Q: The target is aminodeoxychorismate lyase from Acinetobacter: MQCFKNAQPVLDISLLDRAFHYGDGCFTTGRIRNNVIELEDLHLARLKLACEKLHLNVNLELINQSIEKLKLEHKILNGTFKIVISRGEGQRGYSLPEHDADFWFYFYSKETQDFQYELIQAGVLTQSIGLLAPNLVGVKSLNRLEQVLLKKEADEKKWAEALVTDIQGSVVEGVSSNCFVRINNTWITPELRYNGVHGIMRTEILLRMKQQGISCEQRRINQNEIPNIRSLFFCNALSPMKIVTELNSEQLNTQACIDLFHHLQLNQIR

The starting nanobody is: QVQLVETGGGLVQPGGSLRLSCTASGFDSSDYDYTWYRQAPGKQRELVAVIIDAFGYTNYTDSVRGRFTISRDNTKNMVYLQMNSLKPEDTAVYYCNVDDPSSWGQGTQVTVSS

The two are predicted to dock like this:
Amino acid sequence: MQCFKNAQPVLDISLLDRAFHYGDGCFTTGRIRNNVIELEDLHLARLKLACEKLHLNVNLELINQSIEKLKLEHKILNGTFKIVISRGEGQRGYSLPEHDADFWFYFYSKETQDFQYELIQAGVLTQSIGLLAPNLVGVKSLNRLEQVLLKKEADEKKWAEALVTDIQGSVVEGVSSNCFVRINNTWITPELRYNGVHGIMRTEILLRMKQQGISCEQRRINQNEIPNIRSLFFCNALSPMKIVTELNSEQLNTQACIDLFHHLQLNQIR
Amino acid sequence: QVQLVETGGGLVQPGGSLRLSCTASGFDSSDYDYTWYRQAPGKQRELVAVIIDAFGYTNYTDSVRGRFTISRDNTKNMVYLQMNSLKPEDTAVYYCNVDDPSSWGQGTQVTVSS
């Protein structure tokens, strides 16, 4: 793991950093392959919106500077990255400090190959998530405690992913992924109006579905519709499709997901 | 379900401009994706432009990039397609879509002819 703060190598973080004290920032995680950030335009668009909503002033061109410095130490960049935008150092209290935000770039070197779909067993978690404040909807903030507790339940049940509901009884997403379901021969993904993560891969899949003329509804899915699910997959920026073979021990149709994976060419992400 | 009404089409000379409007009803969220498609005579319906609401992200098919701009009015559930530097190959019926329903409205005709 290598880490850059504002495109300079670093081994530590300030004791006064508001990301540590308050989760005062936002982030994105993705894959670098052959020196290229996959889906870079979507990652930058999501970060830009988050920075606008959080009033973070940051130079996103630092992504290029960070990559160029990594290239000095690597013949070719392959692996995963994490970008963190932190408010930076601040005094006690919630008032905003008078300085630019810090741009953090983490690189984890790893062999990469074309994406493959995975087959998993899953279930529905008993813990629910809440609703976000309206001005925080769409922000992938550093405040991830709900997901930490959901992951604990999923690990106890030995599920790599699981369906998560909210306090209103809506199906929202997976623990660290978005979800797509097939009900009555229709693809549906939750609308994510009040919570959930507006995922990079979810967005790419929806765009490719539109380009290929494949219908997908973005709507509320009530938890009482879960027995009607005939196909289900999870997706995130590091895995375009985790196909569910069984949901709470009920068999699902995996072929519809496999066909979609190939039709959309999800093995080829740029 | 969702109702979509496209307006603003017409006859225009090459190099001219038009602004298409889409009024969407039956939902009330600014978090949906809004898409313009077009269909020329004898051709398949093709994607023209998309605005991905959650990010404010826009994307375009290559043939219109730099000439067309998709935008929205967050207060009115309205989506626009500003079409500049129009060419004869832009002649088509233009449709808007909000969540890729199985049905399509009548669309709005754009004709680019000298």

How does it sit?

A: Its CDR2 residues Phe55 and Tyr57 rest against a target helix around Ala45, while CDR1 reaches the target's Arg193 and Gln218. Every structure and binding outcome here is computed rather than measured.

Q: What about Asp33His with Phe55Ala? Asp33 hydrogen-bonds to target Gln218, and Phe55 nestles among target residues including Leu42, Arg46 and Ile200.

A: The predicted effect is strongly negative, with no reliable pose. Removing the ring probably sacrifices hydrophobic packing, though either substitution could be responsible.

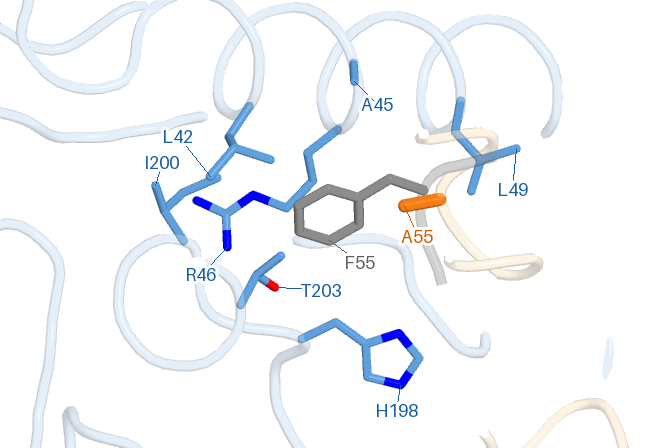
Phe55Ala overlaid on the parent pose near target Leu42, Arg46 and Ile200, with the old side chain gray, the new orange and the target blue. Here and below, any dashes link polar atoms that lie close in one sampled model; the discussion ignores those that don't recur across predictions.

Q: And Asp31Gln with Tyr57His? Asp31 grazes target Arg193; Tyr57 lies against target Asp41, Leu42 and Ala45.

A: Predicted affinity falls sharply, and placement becomes uncertain. Histidine may be too small and polar for that patch.

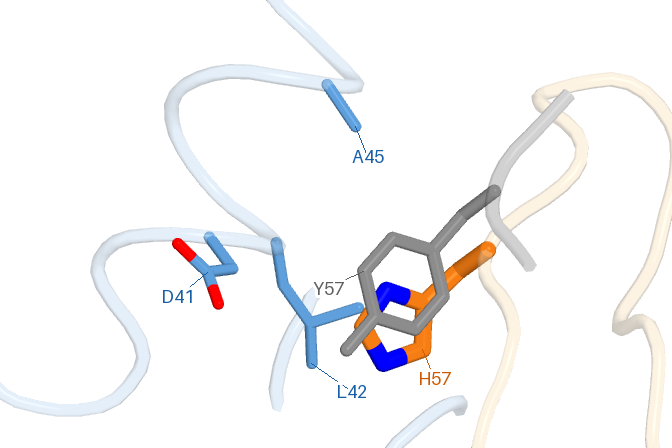
Tyr57His beside target Asp41, Leu42 and Ala45.

Q: What about Tyr57Leu on that patch, plus Tyr32Ala, where tyrosine skims target Glu191 and Gln218?

A: This variant is heavily disfavored by the calculation. No dependable pose emerges to show which lost ring matters.

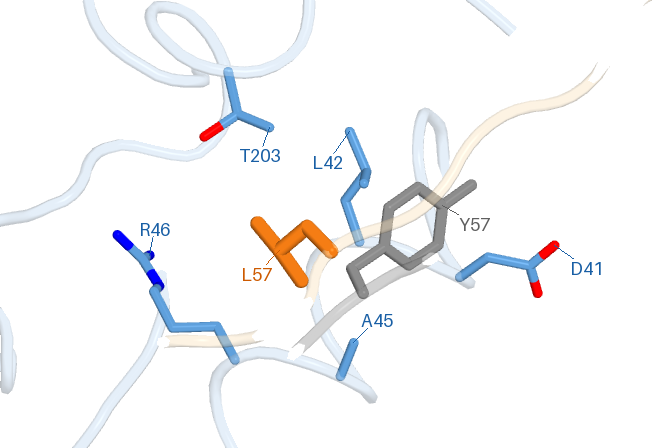
Tyr57Leu beside target Asp41, Leu42 and Ala45.

Q: Suppose Tyr57Thr joins Ala54Glu and Asp99Gln? Ala54 touches target His198, and Asp99 brushes target Cys216 through Gln218.

A: Predicted affinity drops steeply, without a trustworthy pose. Losing the aromatic ring is one possible cause among the three substitutions.

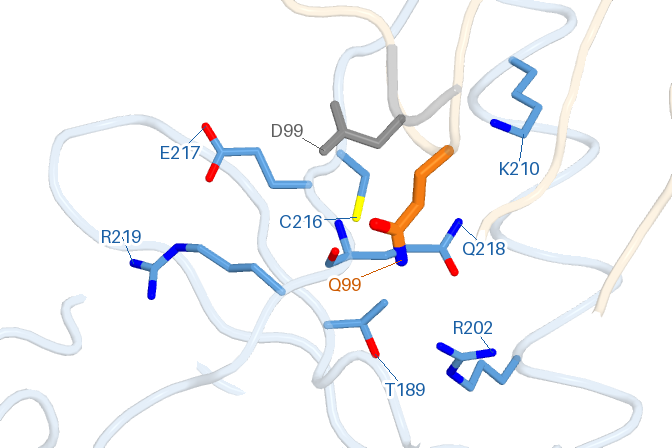
Asp99Gln overlaid on the parent pose near target Cys216, Glu217 and Gln218.

Q: How about Tyr57Phe with Asp100Glu, where aspartate meets target Ser215?

A: The predicted effect is neutral, so the parent sequence stays. Phe57 keeps the same helix contacts, suggesting the ring matters more than the hydroxyl. Glu100 touches target Gln218 but nears the similarly charged Glu191.

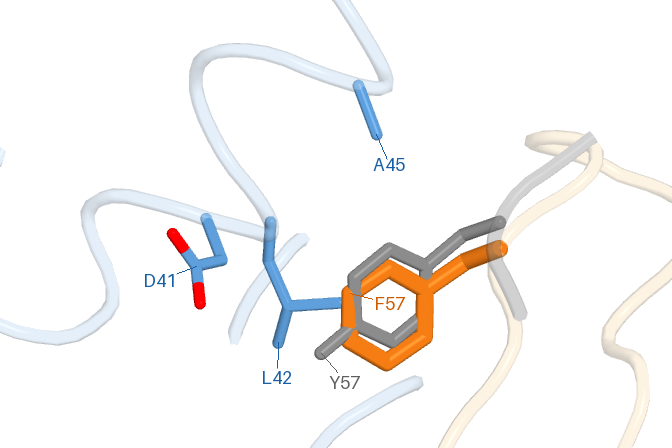
Tyr57Phe beside target Asp41, Leu42 and Ala45.

Q: What does Asp33Asn do alone, at the hydrogen bond to target Gln218?

A: It has a large negative predicted effect and leaves the pose unresolved. Asparagine is similar in shape, so the charge may matter in this parent sequence, perhaps because target Lys210 is nearby.

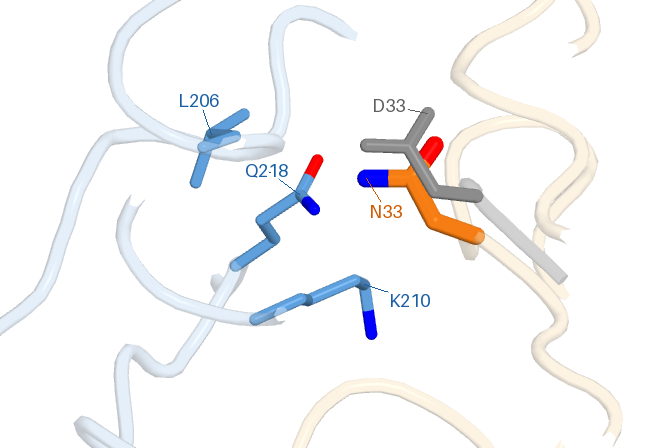
Asp33Asn near target Leu206, Lys210 and Gln218.

Q: And Phe55Lys alone, replacing the ring against target Arg46 and Ile200?

A: The calculation strongly disfavors it and finds no convincing placement. A positive charge probably suits neither the hydrophobic surroundings nor the arginine.

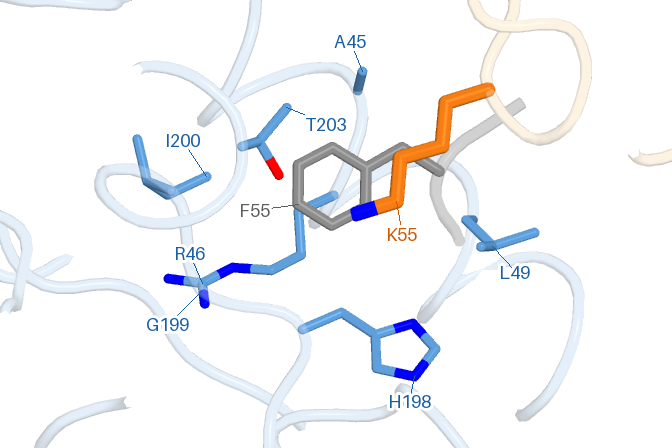
Phe55Lys near target Arg46, His198 and Ile200.

Q: What about Asp33Leu, Phe55Leu and Asp99Ser together? Both aspartates adjoin target Gln218, and Phe55 occupies that same hydrophobic patch.

A: Predicted affinity rises, and this becomes the parent sequence. Leu33 meets target Leu206, Leu207 and Lys210, Leu55 touches target Arg46 and Thr203, and Ser99 hydrogen-bonds to target Gln218. The binder's Asp31 gains bonds to target Leu192, Arg202 and Gln218. New packing may offset Asp33's lost charge, but no substitution earns the credit alone.

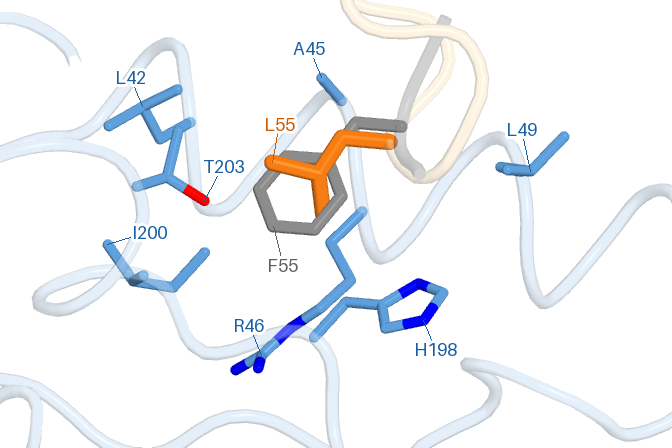
Phe55Leu near target Arg46, Ile200 and Thr203.

Q: And Ile52Val with Gly56Arg? Ile52 just reaches target Thr203, while Gly56 skims target Ala45 and Leu49.

A: The predicted effect is positive, and both carry forward. Val52 settles against target Thr203, while Arg56 lies along target Leu49 and forms a salt bridge with Glu52. Arginine's long stem and charged tip plausibly suit those neighbors.

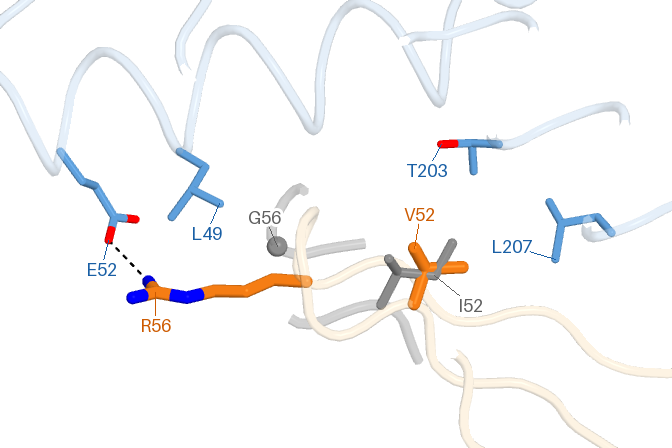
Gly56Arg and Ile52Val near target Leu49, Glu52 and Thr203.

Q: What about the reversal Leu33Asp? Leucine currently rests on target Leu206 and Lys210.

A: The calculation favors it, making it the parent sequence. Asp33 forms a salt bridge with target Lys210 and a hydrogen bond with Gln218. These apparently outweigh the bonds lost from binder Ser29 and Asp31 to target Glu191, Leu192 and Arg202.

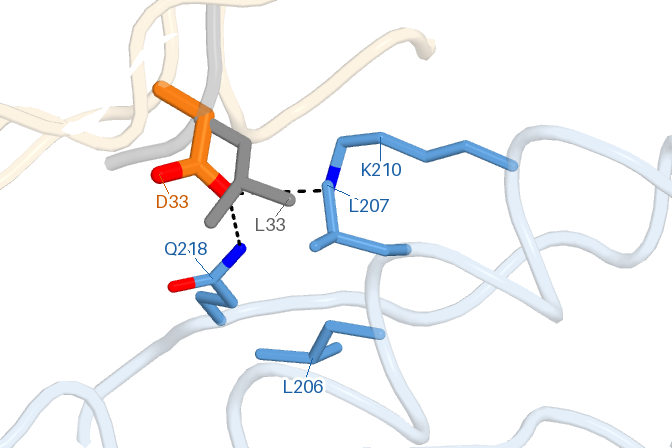
Leu33Asp near target Leu206, Lys210 and Gln218.

Q: And Tyr34Leu with Asp100Gly? Tyr34 has no stable target contact, and Asp100 sits near target Glu217.

A: Predicted affinity rises, and both are kept. Leu34 also lacks stable contact, and Gly100 grazes target Cys216 and Glu217. Binder Asp31 gains contact with target Glu191, while Asp33 loses its hydrogen bond. Relief of charge repulsion is a likely reason, though Leu34 may contribute.

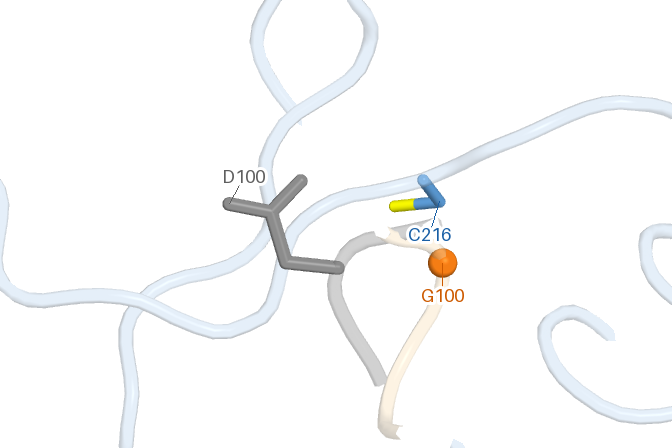
Asp100Gly near target Cys216, with the earlier binder overlaid on the new pose.

Q: How do Val50Trp and Gly100Val fare? Val50 contacts target Leu207 and Lys210; Gly100 lightly touches target Cys216 and Glu217.

A: Their predicted effect is negative. Trp50 additionally reaches target Thr203 and Leu206, and Val100 meets target Gln218, but binder Asp33 loses its salt bridge. The added bulk may disturb that pairing.

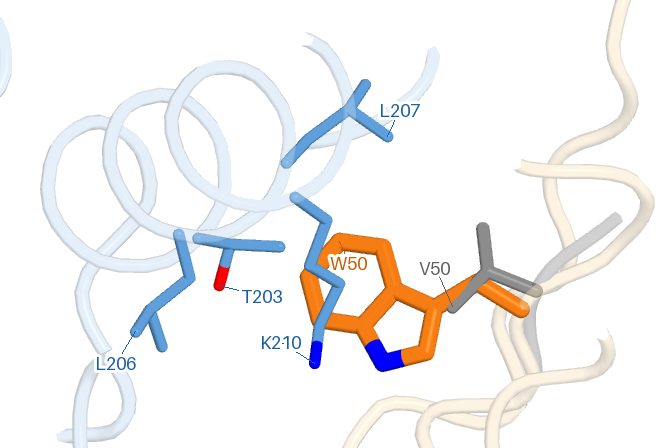
Val50Trp near target Thr203, Leu206, Leu207 and Lys210.

Q: What about Asp28Thr with Ser30Glu? Asp28 forms a salt bridge with target Arg193, which Ser30 only brushes.

A: Predicted affinity is essentially unchanged, and neither is kept. Thr28 loses the bridge while Glu30 leans against that arginine, perhaps compensating.

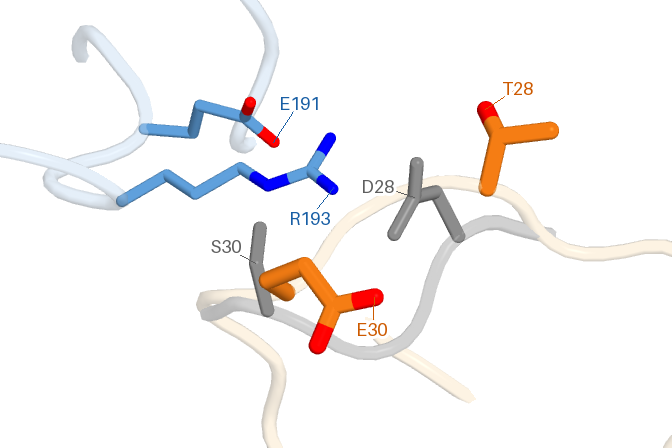
Asp28Thr and Ser30Glu near target Glu191 and Arg193.

Q: And Tyr57Leu with Ser99Tyr? Tyr57 covers its helix patch and hydrogen-bonds to target Asp41; Ser99 bonds to target Gln218.

A: The variant is strongly disfavored by the calculation. Tyr99 gains packing around target Leu206 and Lys210 and a hydrogen bond to the Cys216 backbone, but Leu57 hardly reaches the helix, and binder Val50 and Val52 lose contacts. Loosening CDR2 probably costs more than Tyr99 adds.

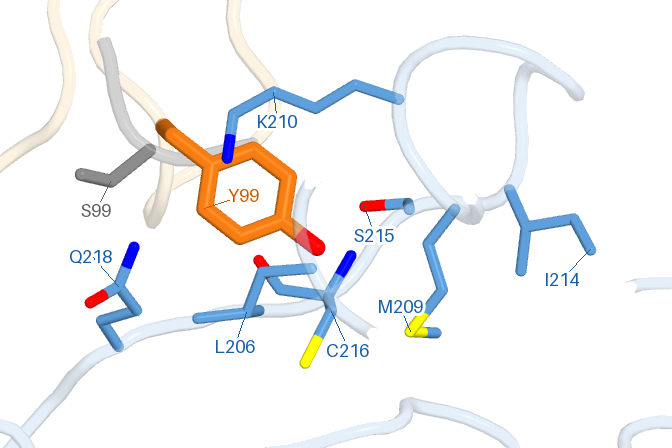
Ser99Tyr near target Leu206, Lys210, Cys216 and Gln218.

Q: What about Asp31Gly with Tyr32Gln? Asp31 touches target Glu191 and bonds to the Leu192 backbone; Tyr32 grazes target Gln218.

A: The predicted effect is neutral, so the parent sequence stands. Gly31 loses those contacts and Gln32 stays peripheral. Hydrogen bonds from binder Asp33 and the Ala54 backbone to target Gln218 and His198, respectively, may compensate.

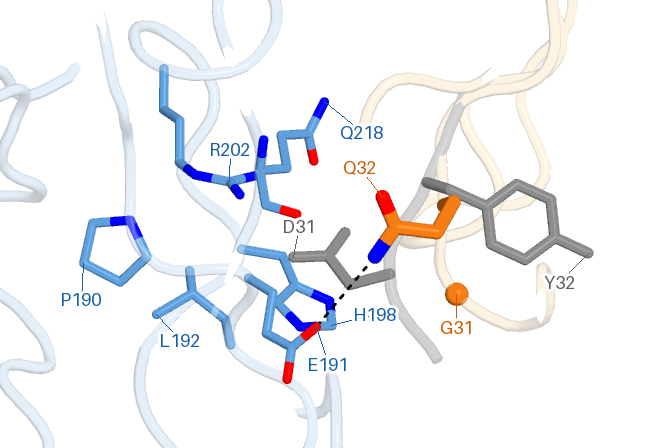
Asp31Gly and Tyr32Gln near target Glu191, Leu192 and Gln218.

Q: Which design comes out best overall?

A: The calculation favors this one far above the start: QVQLVETGGGLVQPGGSLRLSCTASGFDSSDYDLTWYRQAPGKQRELVAVIVDALRYTNYTDSVRGRFTISRDNTKNMVYLQMNSLKPEDTAVYYCNVSGPSSWGQGTQVTVSS

It carries Tyr34Leu, Ile52Val, Phe55Leu, Gly56Arg, Asp99Ser and Asp100Gly, and its interface is confidently predicted.

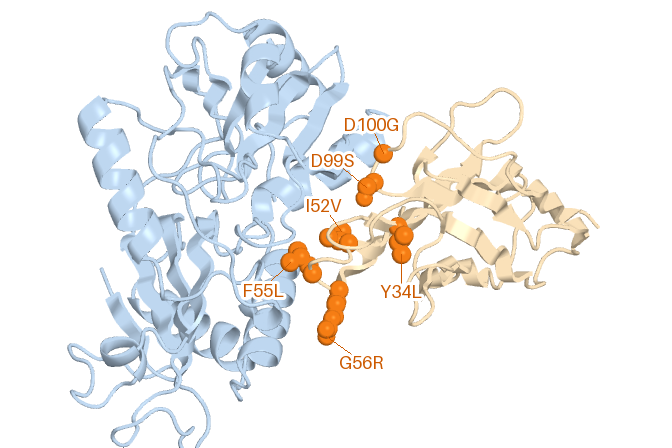
The final complex, with the target pale blue, the binder pale orange and substituted side chains as orange spheres.

Q: What does this target want from a binder?

A: The predictions favor a CDR2 with an aromatic ring at 57 against target Asp41, Leu42 and Ala45, a hydrophobic leucine or phenylalanine at 55, and arginine at 56 reaching target Glu52. Compact valines at 50 and 52 suit the target helix around Leu207.

They also favor aspartate at binder position 33 facing target Lys210, serine at 99 bonding to target Gln218, and glycine at 100, although many of these preferences come from combined substitutions. Binder positions 28 and 30 through 32 seem more tolerant. The predictions argue against lysine at 55, asparagine at 33, smaller side chains at 57, negative charge near target Glu217, and added bulk that gains contacts while displacing existing ones.